Biochemist: The target is a two component regulator three Y domain-containing protein from Listeria.

Target sequence: MKKRTKKKVEKLTELIQSVEVSLKGDFLQTKCQLSIRESKSNYSFAYYVYKTGKTEAIAKSTYTDQDTHKVKLTEGGEYRVKVFVMQNDNQEVKTRTSLPIRKTQIVDI

Starting minibinder: SENEEKIQRLFNQGNRLLRQGNFEEAERLLRQLMEMAQQEQGGEQQRDIMDMIDFFRDQMQFYQEEAERRRRA

Predicted structure:
């Protein structure tokens, strides 16, 4: 069988295993899971939060060493989080977007 | 896909240009990404490219401001 050099390329494109979002009260919490086995200290994370129906992110972070993010949501609606993961030694960036999550906002009955 | 790989390569090339302070070429790359987004017929891929463009603009502004600060220091 021929060796598959494409296997290395596909592993590099799969750096971000998952972007998991959850709500705790009004706070949208995000966890970025990497598929690497080495220390996470070689990576930096930025989080952009989008609300369905808006073109601009409602929250933007700079790069930090945190594989988690937390932001308070003030409106009901559907949200998604796009994570930008930078490898610190070569500054290559990969990105992945969470599944959407819906925040319910109770209005007067 | 091949198109997703091309978009990823352009995005990373743009980030390298920003770090090098080559903002003229970085802007050309941004316009190329915008043209690729317009060629998509909507949906998830177009939104994904637009989100990357949003991030790229913020990074460009950050690096331009850093370059200006260094000139004044």
């Amino acid at each position: 069988m021929k060796k598959r050099t494409k296997k290395k390329v596909e592993k590099l494109t799969e750096l971000i295993q998952s972007v998991e979002v959850s709500l705790k009260g009004d706070f949208l919490q995000t966890k970025c899971q990497l598929s690497i086995r080495e220390s996470k200290s070689n990576y930096s994370f930025a989080y952009y939060v989008y609300k369905t129906g808006k073109t601009e992110a409602i929250a933007k972070s700079t790069y930090t060493d945190q594989d988690t993010h937390k932001v308070k949501l003030t409106e009901g609606g559907e949200y998604r989080v796009k994570v930008f993961v930078m490898q610190n030694d070569n500054q290559e960036v990969k990105t992945r977007t969470s599944l959407p999550i819906r925040k319910t906002q109770i209005v007067d009955i | 896909s091949e198109n997703e790989e091309k978009i990823q390569r352009l995005f990373n090339q743009g980030n390298r240009l920003l770090r090098q302070g080559n903002f003229e070429e970085a802007e050309r790359l941004l316009r190329q990404l915008m043209e690729m987004a317009q060629q998509e017929q909507g949906g998830e891929q177009q939104r994904d490219i637009m989100d990357m463009i949003d991030f790229f603009r913020d990074q460009m502004q950050f690096y331009q401001e850093e370059a200006e600060r260094r000139r004044r220091a």

Structural biologist: Every structure and outcome here is a computed view of the interface, with nothing measured in a lab.

Biochemist: If the binder carried D54S and D58S, would it lose grip on the target?

Structural biologist: Yes, its predicted grip loosens greatly, so the start remains the working design. Both aspartates sit on helix 3 and form salt bridges with target K60, while D54 hydrogen bonds to target Y50 and D58 to target Y48. With two serines, the binder has no reliable placement. They are probably too short, and lack the charge, to sustain that network.

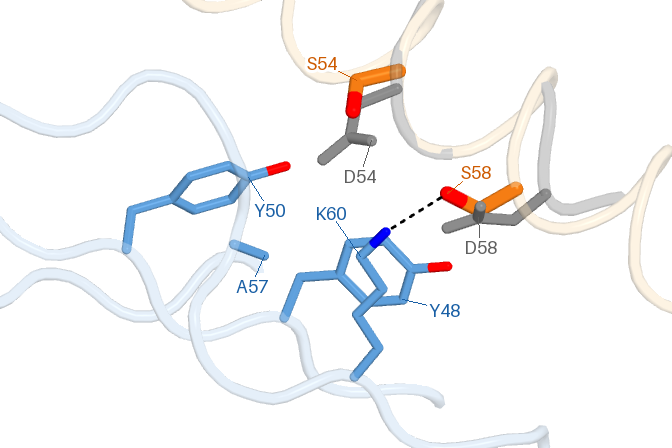
D54S and D58S near target Y48, Y50, A57 and K60, with old side chains gray, new ones orange and target residues blue. These views use one predicted model apiece and draw its polar contacts as dashes; a bond that most other predictions lack is treated as absent in the text.

Biochemist: True or false: M52N with D54E would boost affinity.

Structural biologist: True, predicted affinity goes up, and this becomes the working design. On helix 3, position 52 trades packing against target T95 for a hydrogen bond to target K82. E54 keeps the aspartate's bonds, adds packing against target Y48, E56 and K60, and hydrogen bonds to the backbone of target A57. Its extra reach plausibly helps despite the nearby negative charge of target E56, though either substitution could be responsible.

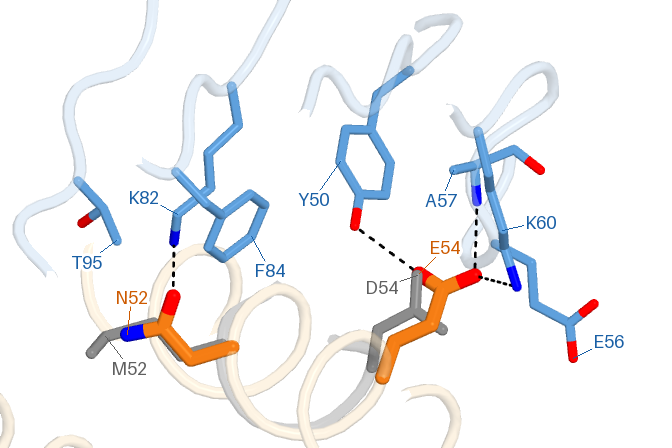
D54E and M52N with target Y50, A57, K60, K82 and T95.

Biochemist: Does a variant with E5P and D51M outperform the working design?

Structural biologist: It does in the prediction, and both substitutions carry forward. Position 5, on helix 1, makes no lasting target contact either way. On helix 3, M51 gives up the aspartate's salt bridge to target R80 but still lies against target Y50 and K82. An uncharged side chain may suit that ring and the lysine's hydrocarbon stem, although I can't separate its effect from the proline's.

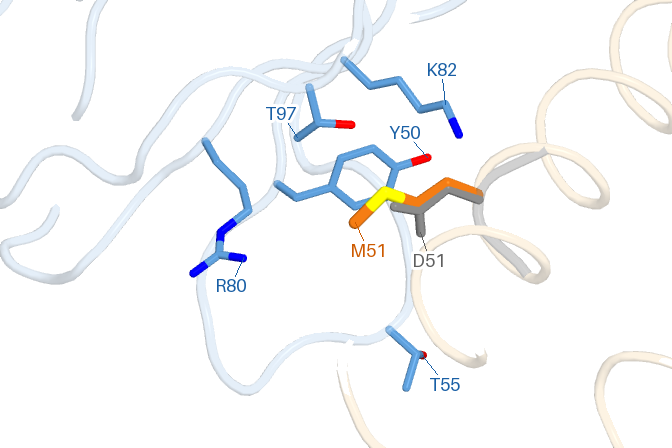
D51M with target Y50, R80 and K82.

Biochemist: In the model, do N15V and Q59W tighten or loosen the complex?

Structural biologist: They loosen the modelled complex considerably, and neither is kept. N15 on helix 1 only grazes target V93, as Q59 on helix 3 does target Y63, and their replacements pack against those same residues. Elsewhere some contacts form and others go, including binder D48's backbone hydrogen bond with target K82. The contacts don't readily explain so large a drop.

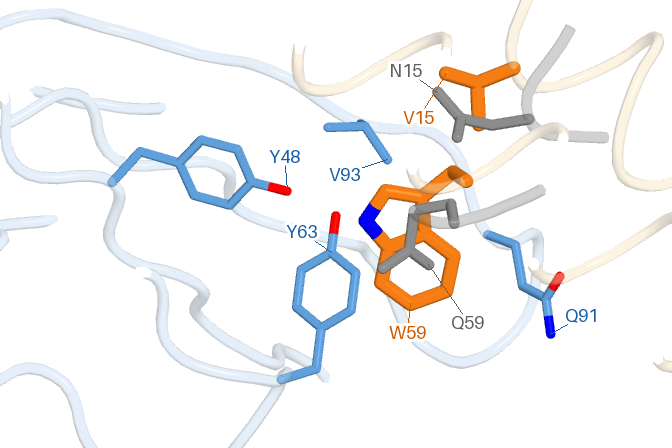
N15V and Q59W with target Y48, Y63, Q91 and V93.

Biochemist: Is R16L with E54L an upgrade for binding?

Structural biologist: No, it's a large predicted downgrade. On helix 1, R16's salt bridge to target E92 gives way to a glancing contact with target Q91. L54 merely brushes target T55 and E56, losing the glutamate's bonds to target Y50, A57 and K60. Leucine can't make such polar links, which is a likely cost.

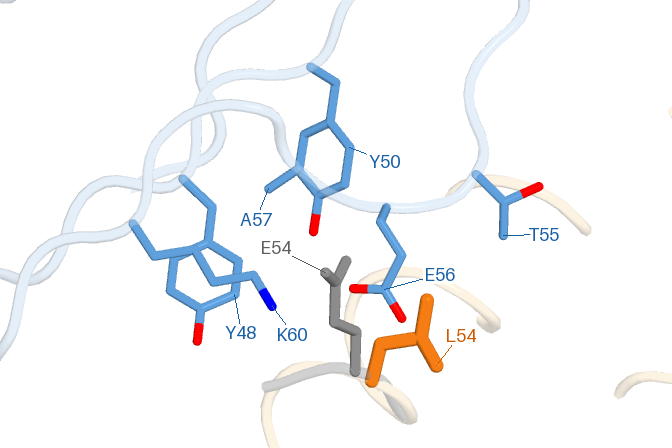
E54L with target Y50, T55, E56, A57 and K60.

Biochemist: Would a variant with N12R, M51Y and F55W lose grip?

Structural biologist: Yes, its grip is expected to be far looser. On helix 1, R12 loses the asparagine's hydrogen bond to the backbone of target V93. Y51 keeps its packing partners and adds target T97. On helix 3, F55 rests against target A46, Y48, Y63 and F84, whereas tryptophan leaves A46 and Y63 and reaches V93. Three bulkier residues may shift the fit, but none can be blamed alone.

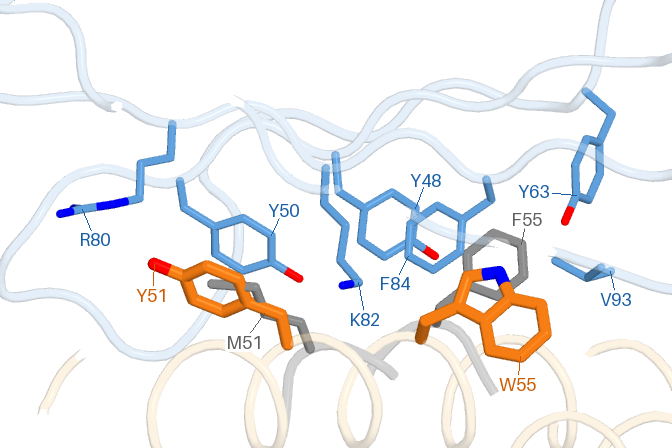
F55W and M51Y with target Y48, Y50, Y63, K82, F84 and V93.

Biochemist: True or false: E54Y with F55Y would raise affinity.

Structural biologist: False; predicted affinity falls sharply, and the model finds no convincing way to seat the binder. Tyrosine at 54 removes the charge that pairs with target K60, and at 55 it adds a hydroxyl where phenylalanine nestles among the target's aromatic rings. Either could be disruptive.

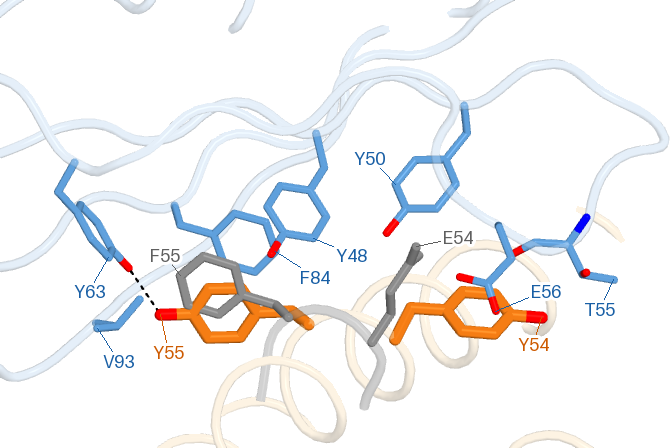
E54Y and F55Y with target Y48, Y50, E56, Y63 and F84.

Biochemist: Is it fair to say that E54H with F55L outperforms the working design?

Structural biologist: No, it underperforms badly in the prediction, with a position too uncertain to read contacts from. I infer that histidine can't replace the carboxylate beside target K60, that leucine covers the aromatic patch less well than phenylalanine, or both.

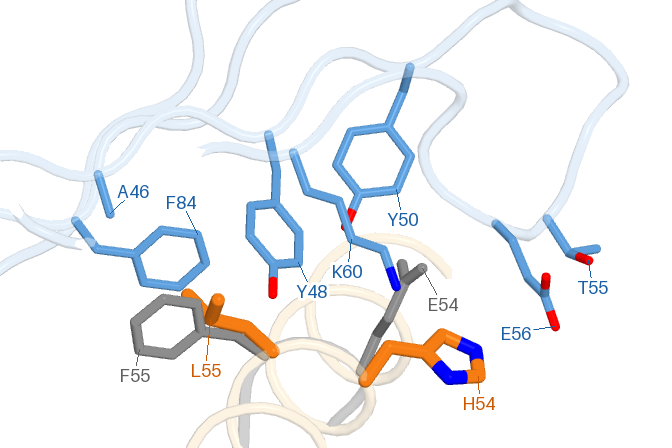
E54H and F55L laid onto the earlier design's pose, with target Y48, Y50, K60 and F84.

Biochemist: Do N52M and E54D, which restore the starting residues, tighten or loosen the modelled complex?

Structural biologist: They loosen it in the model, so N52 and E54 stay. M52 returns to target T95 and gives up the hydrogen bond to target K82. D54 still bonds to target Y50 and K60, but lacks glutamate's packing and its link to the backbone of target A57. That supports the earlier gain from this pair, again without separating the two.

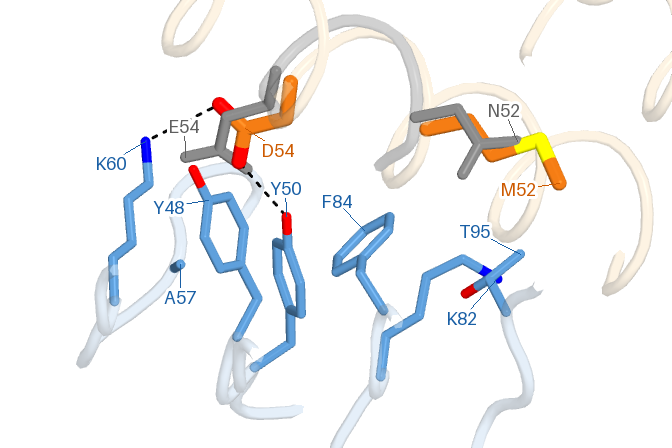
E54D and N52M with target Y50, A57, K60, K82 and T95.

Biochemist: Is D48Q with E54P an upgrade?

Structural biologist: No, it's a steep predicted downgrade, with no dependable bound arrangement. D48, on helix 3, forms a salt bridge with target K82, so this variant removes acidic partners for both target K82 and K60. Proline also lacks the backbone NH a helix relies on, and may distort helix 3.

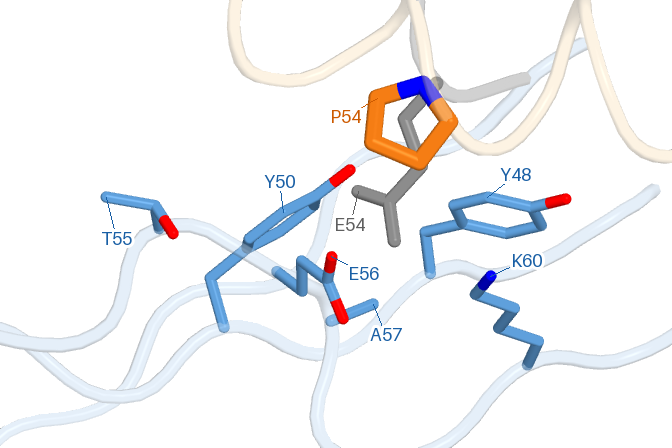
E54P laid onto the earlier design's pose, with target Y48, Y50, A57 and K60.

Biochemist: Would the binder lose grip with E24A and R47A?

Structural biologist: No, its predicted grip stays about the same, and the working design is unchanged. Position 24 on helix 2 and position 47 on helix 3 have no persistent contact with the target before or after, which probably explains why trimming them matters little.

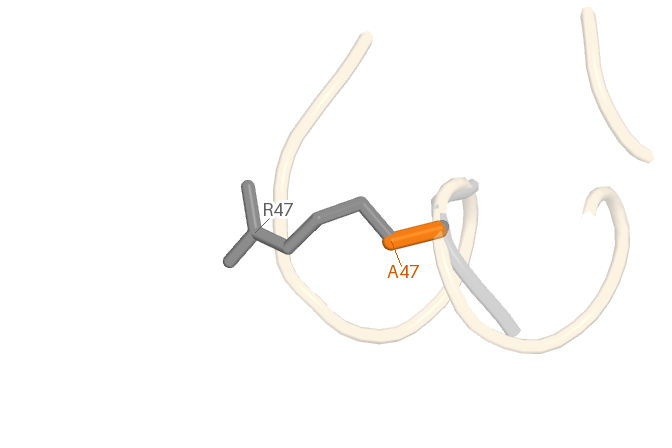
R47A, with no target residue close enough to draw.

Biochemist: True or false: R16V with F55M would boost affinity.

Structural biologist: False; computed affinity goes down. V16 loses the salt bridge to target E92. M55 still touches target Y48, Y63 and F84, but no longer A46. Flexible methionine may be only a partial stand-in for a flat ring, though the change at 16 could contribute.

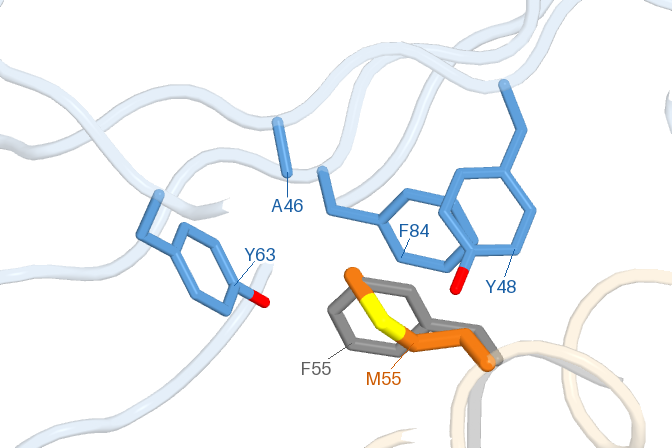
F55M with target A46, Y48, Y63 and F84.

Biochemist: Does the variant with N15L, R16K and M51Q outperform the working design?

Structural biologist: Yes, it's predicted to bind better, and all three join the working design. L15 packs against target V93, which asparagine hardly reaches, and Q51 preserves the packing against target Y50 and K82. Binder R19 gains a hydrogen bond to target Q91. K16 loses the salt bridge to target E92 and binder F55 loses target A46, so neither contact appears essential. Leucine's hydrophobic contact is a tempting explanation, but valine at 15 also packs there in a variant that fares poorly, and neither is tested alone.

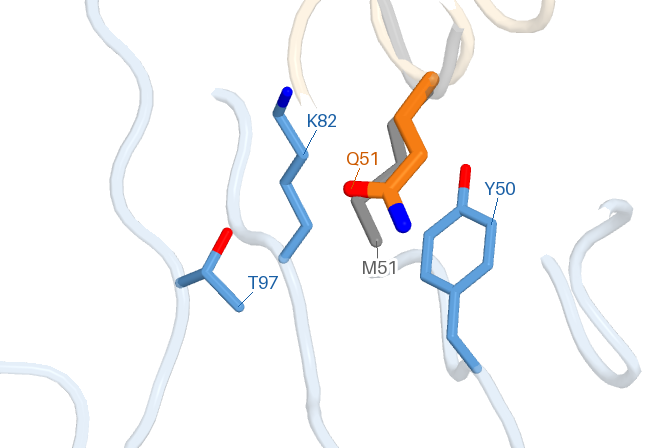
M51Q with target Y50, K82 and T97.

Biochemist: Do L29K, M60Q and Q61A tighten or loosen the complex?

Structural biologist: Neither; the modelled complex holds about as well, and they aren't adopted. Position 29 is on helix 2, and 60 and 61 are on helix 3. None engages the target consistently with either side chain, which fits the level result.

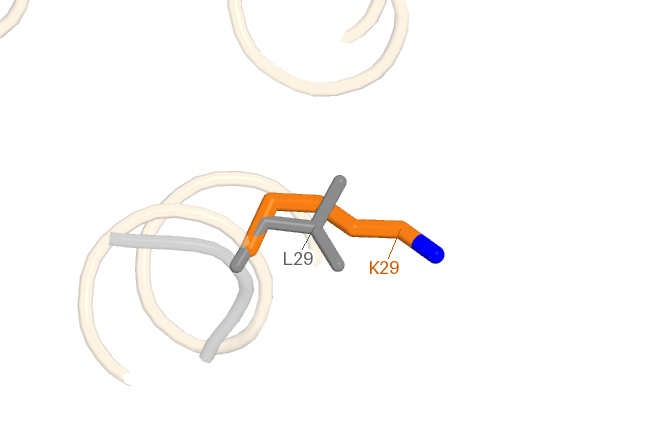
L29K, with no target residue near enough to show.

Biochemist: Is the combination of D48Q, N52F and D58W an upgrade?

Structural biologist: No, it's a major downgrade in predicted binding. Positions 48 and 52 both lose their bonds to target K82, with F52 lying against target T95 instead. W58 spreads over target Y48, K60, S61 and T62, but forfeits the aspartate's hydrogen bond and salt bridge. The added packing apparently can't repay those polar losses, even with a new hydrogen bond from binder Q51 to target K82.

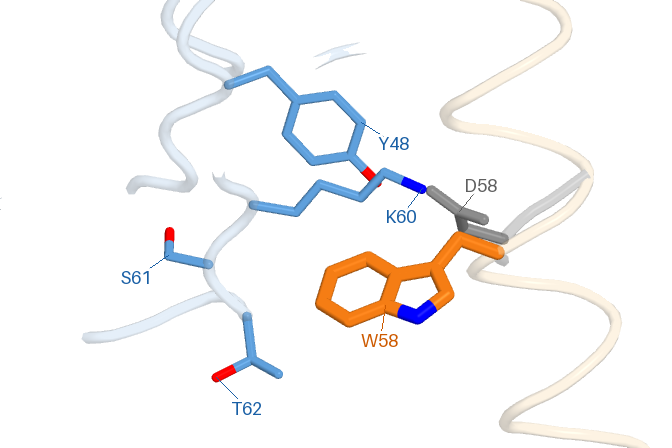
D58W with target Y48, K60, S61 and T62.

Biochemist: If the variant with Q38R and M50E were made, would it lose grip?

Structural biologist: No, its expected grip is much the same, and the working design stands. Position 38 on helix 2 and position 50 on helix 3 make no stable target contact in either form, so the new charges seem to have little bearing on the interface.

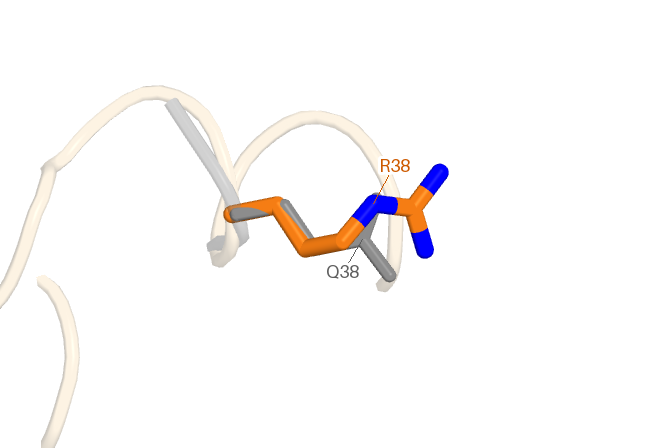
Q38R, with no target residue within drawing range.

Biochemist: True or false: Q51F, F55V and D58I would raise affinity.

Structural biologist: False; predicted affinity drops a long way, and the binder can't be placed with confidence. V55 lacks the ring that meets target Y48, Y63 and F84, I58 can't make polar bonds to target Y48 or K60, and F51 adds bulk beside target Y50 and K82. Any of these might contribute.

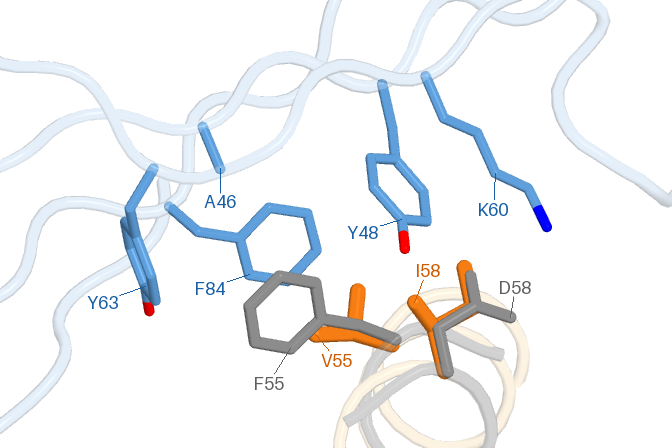
D58I and F55V laid onto the earlier design's pose, with target Y48, K60, Y63 and F84.

Biochemist: Which design comes out best overall?

Structural biologist: The one carrying E5P, N15L, R16K, D51Q, M52N and D54E. It is predicted to bind far better than the start, with a confidently modelled interface.

Final sequence: SENEPKIQRLFNQGLKLLRQGNFEEAERLLRQLMEMAQQEQGGEQQRDIMQNIEFFRDQMQFYQEEAERRRRA

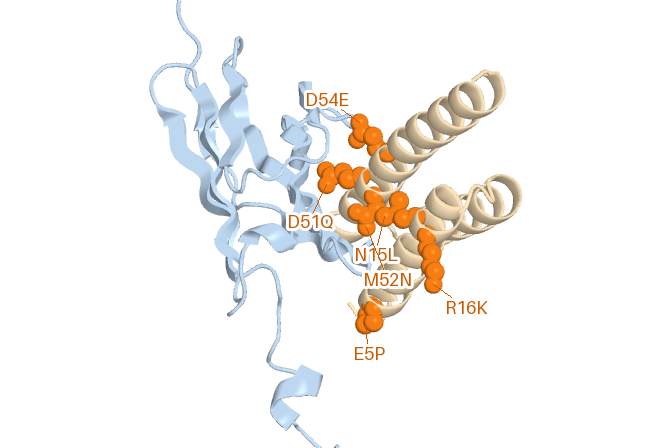
The whole final complex, with the target pale blue, the binder pale orange and side chains that differ from the start as orange spheres.

Biochemist: So what does this target want from a binder?

Structural biologist: The predictions favor two helices laid against a site made mostly of strands. On binder helix 3, they favor glutamate at 54 and aspartate at 58, pairing with target K60 and hydrogen bonding to target Y50 and Y48. Phenylalanine at 55 fits among target Y48, Y63 and F84. Around target K82, they favor an acid at binder position 48, a small hydrogen bonding residue such as asparagine at 52, and a flexible, uncharged glutamine or methionine at 51.

On binder helix 1, hydrophobic F11 and L15 cover target V93, with F11 also meeting target F84. Binder N12 hydrogen bonds to the backbone of target V93, and binder R19 to target Q91. Binder positions 24, 29, 38, 47, 50, 60 and 61 tolerate the substitutions tried.

The predictions disfavor removing the acids at 48, 54 and 58, replacing F55, putting proline within helix 3, or trading polar bonds for bulky aromatic packing. Because the substitutions come in groups, each single-position preference remains an inference.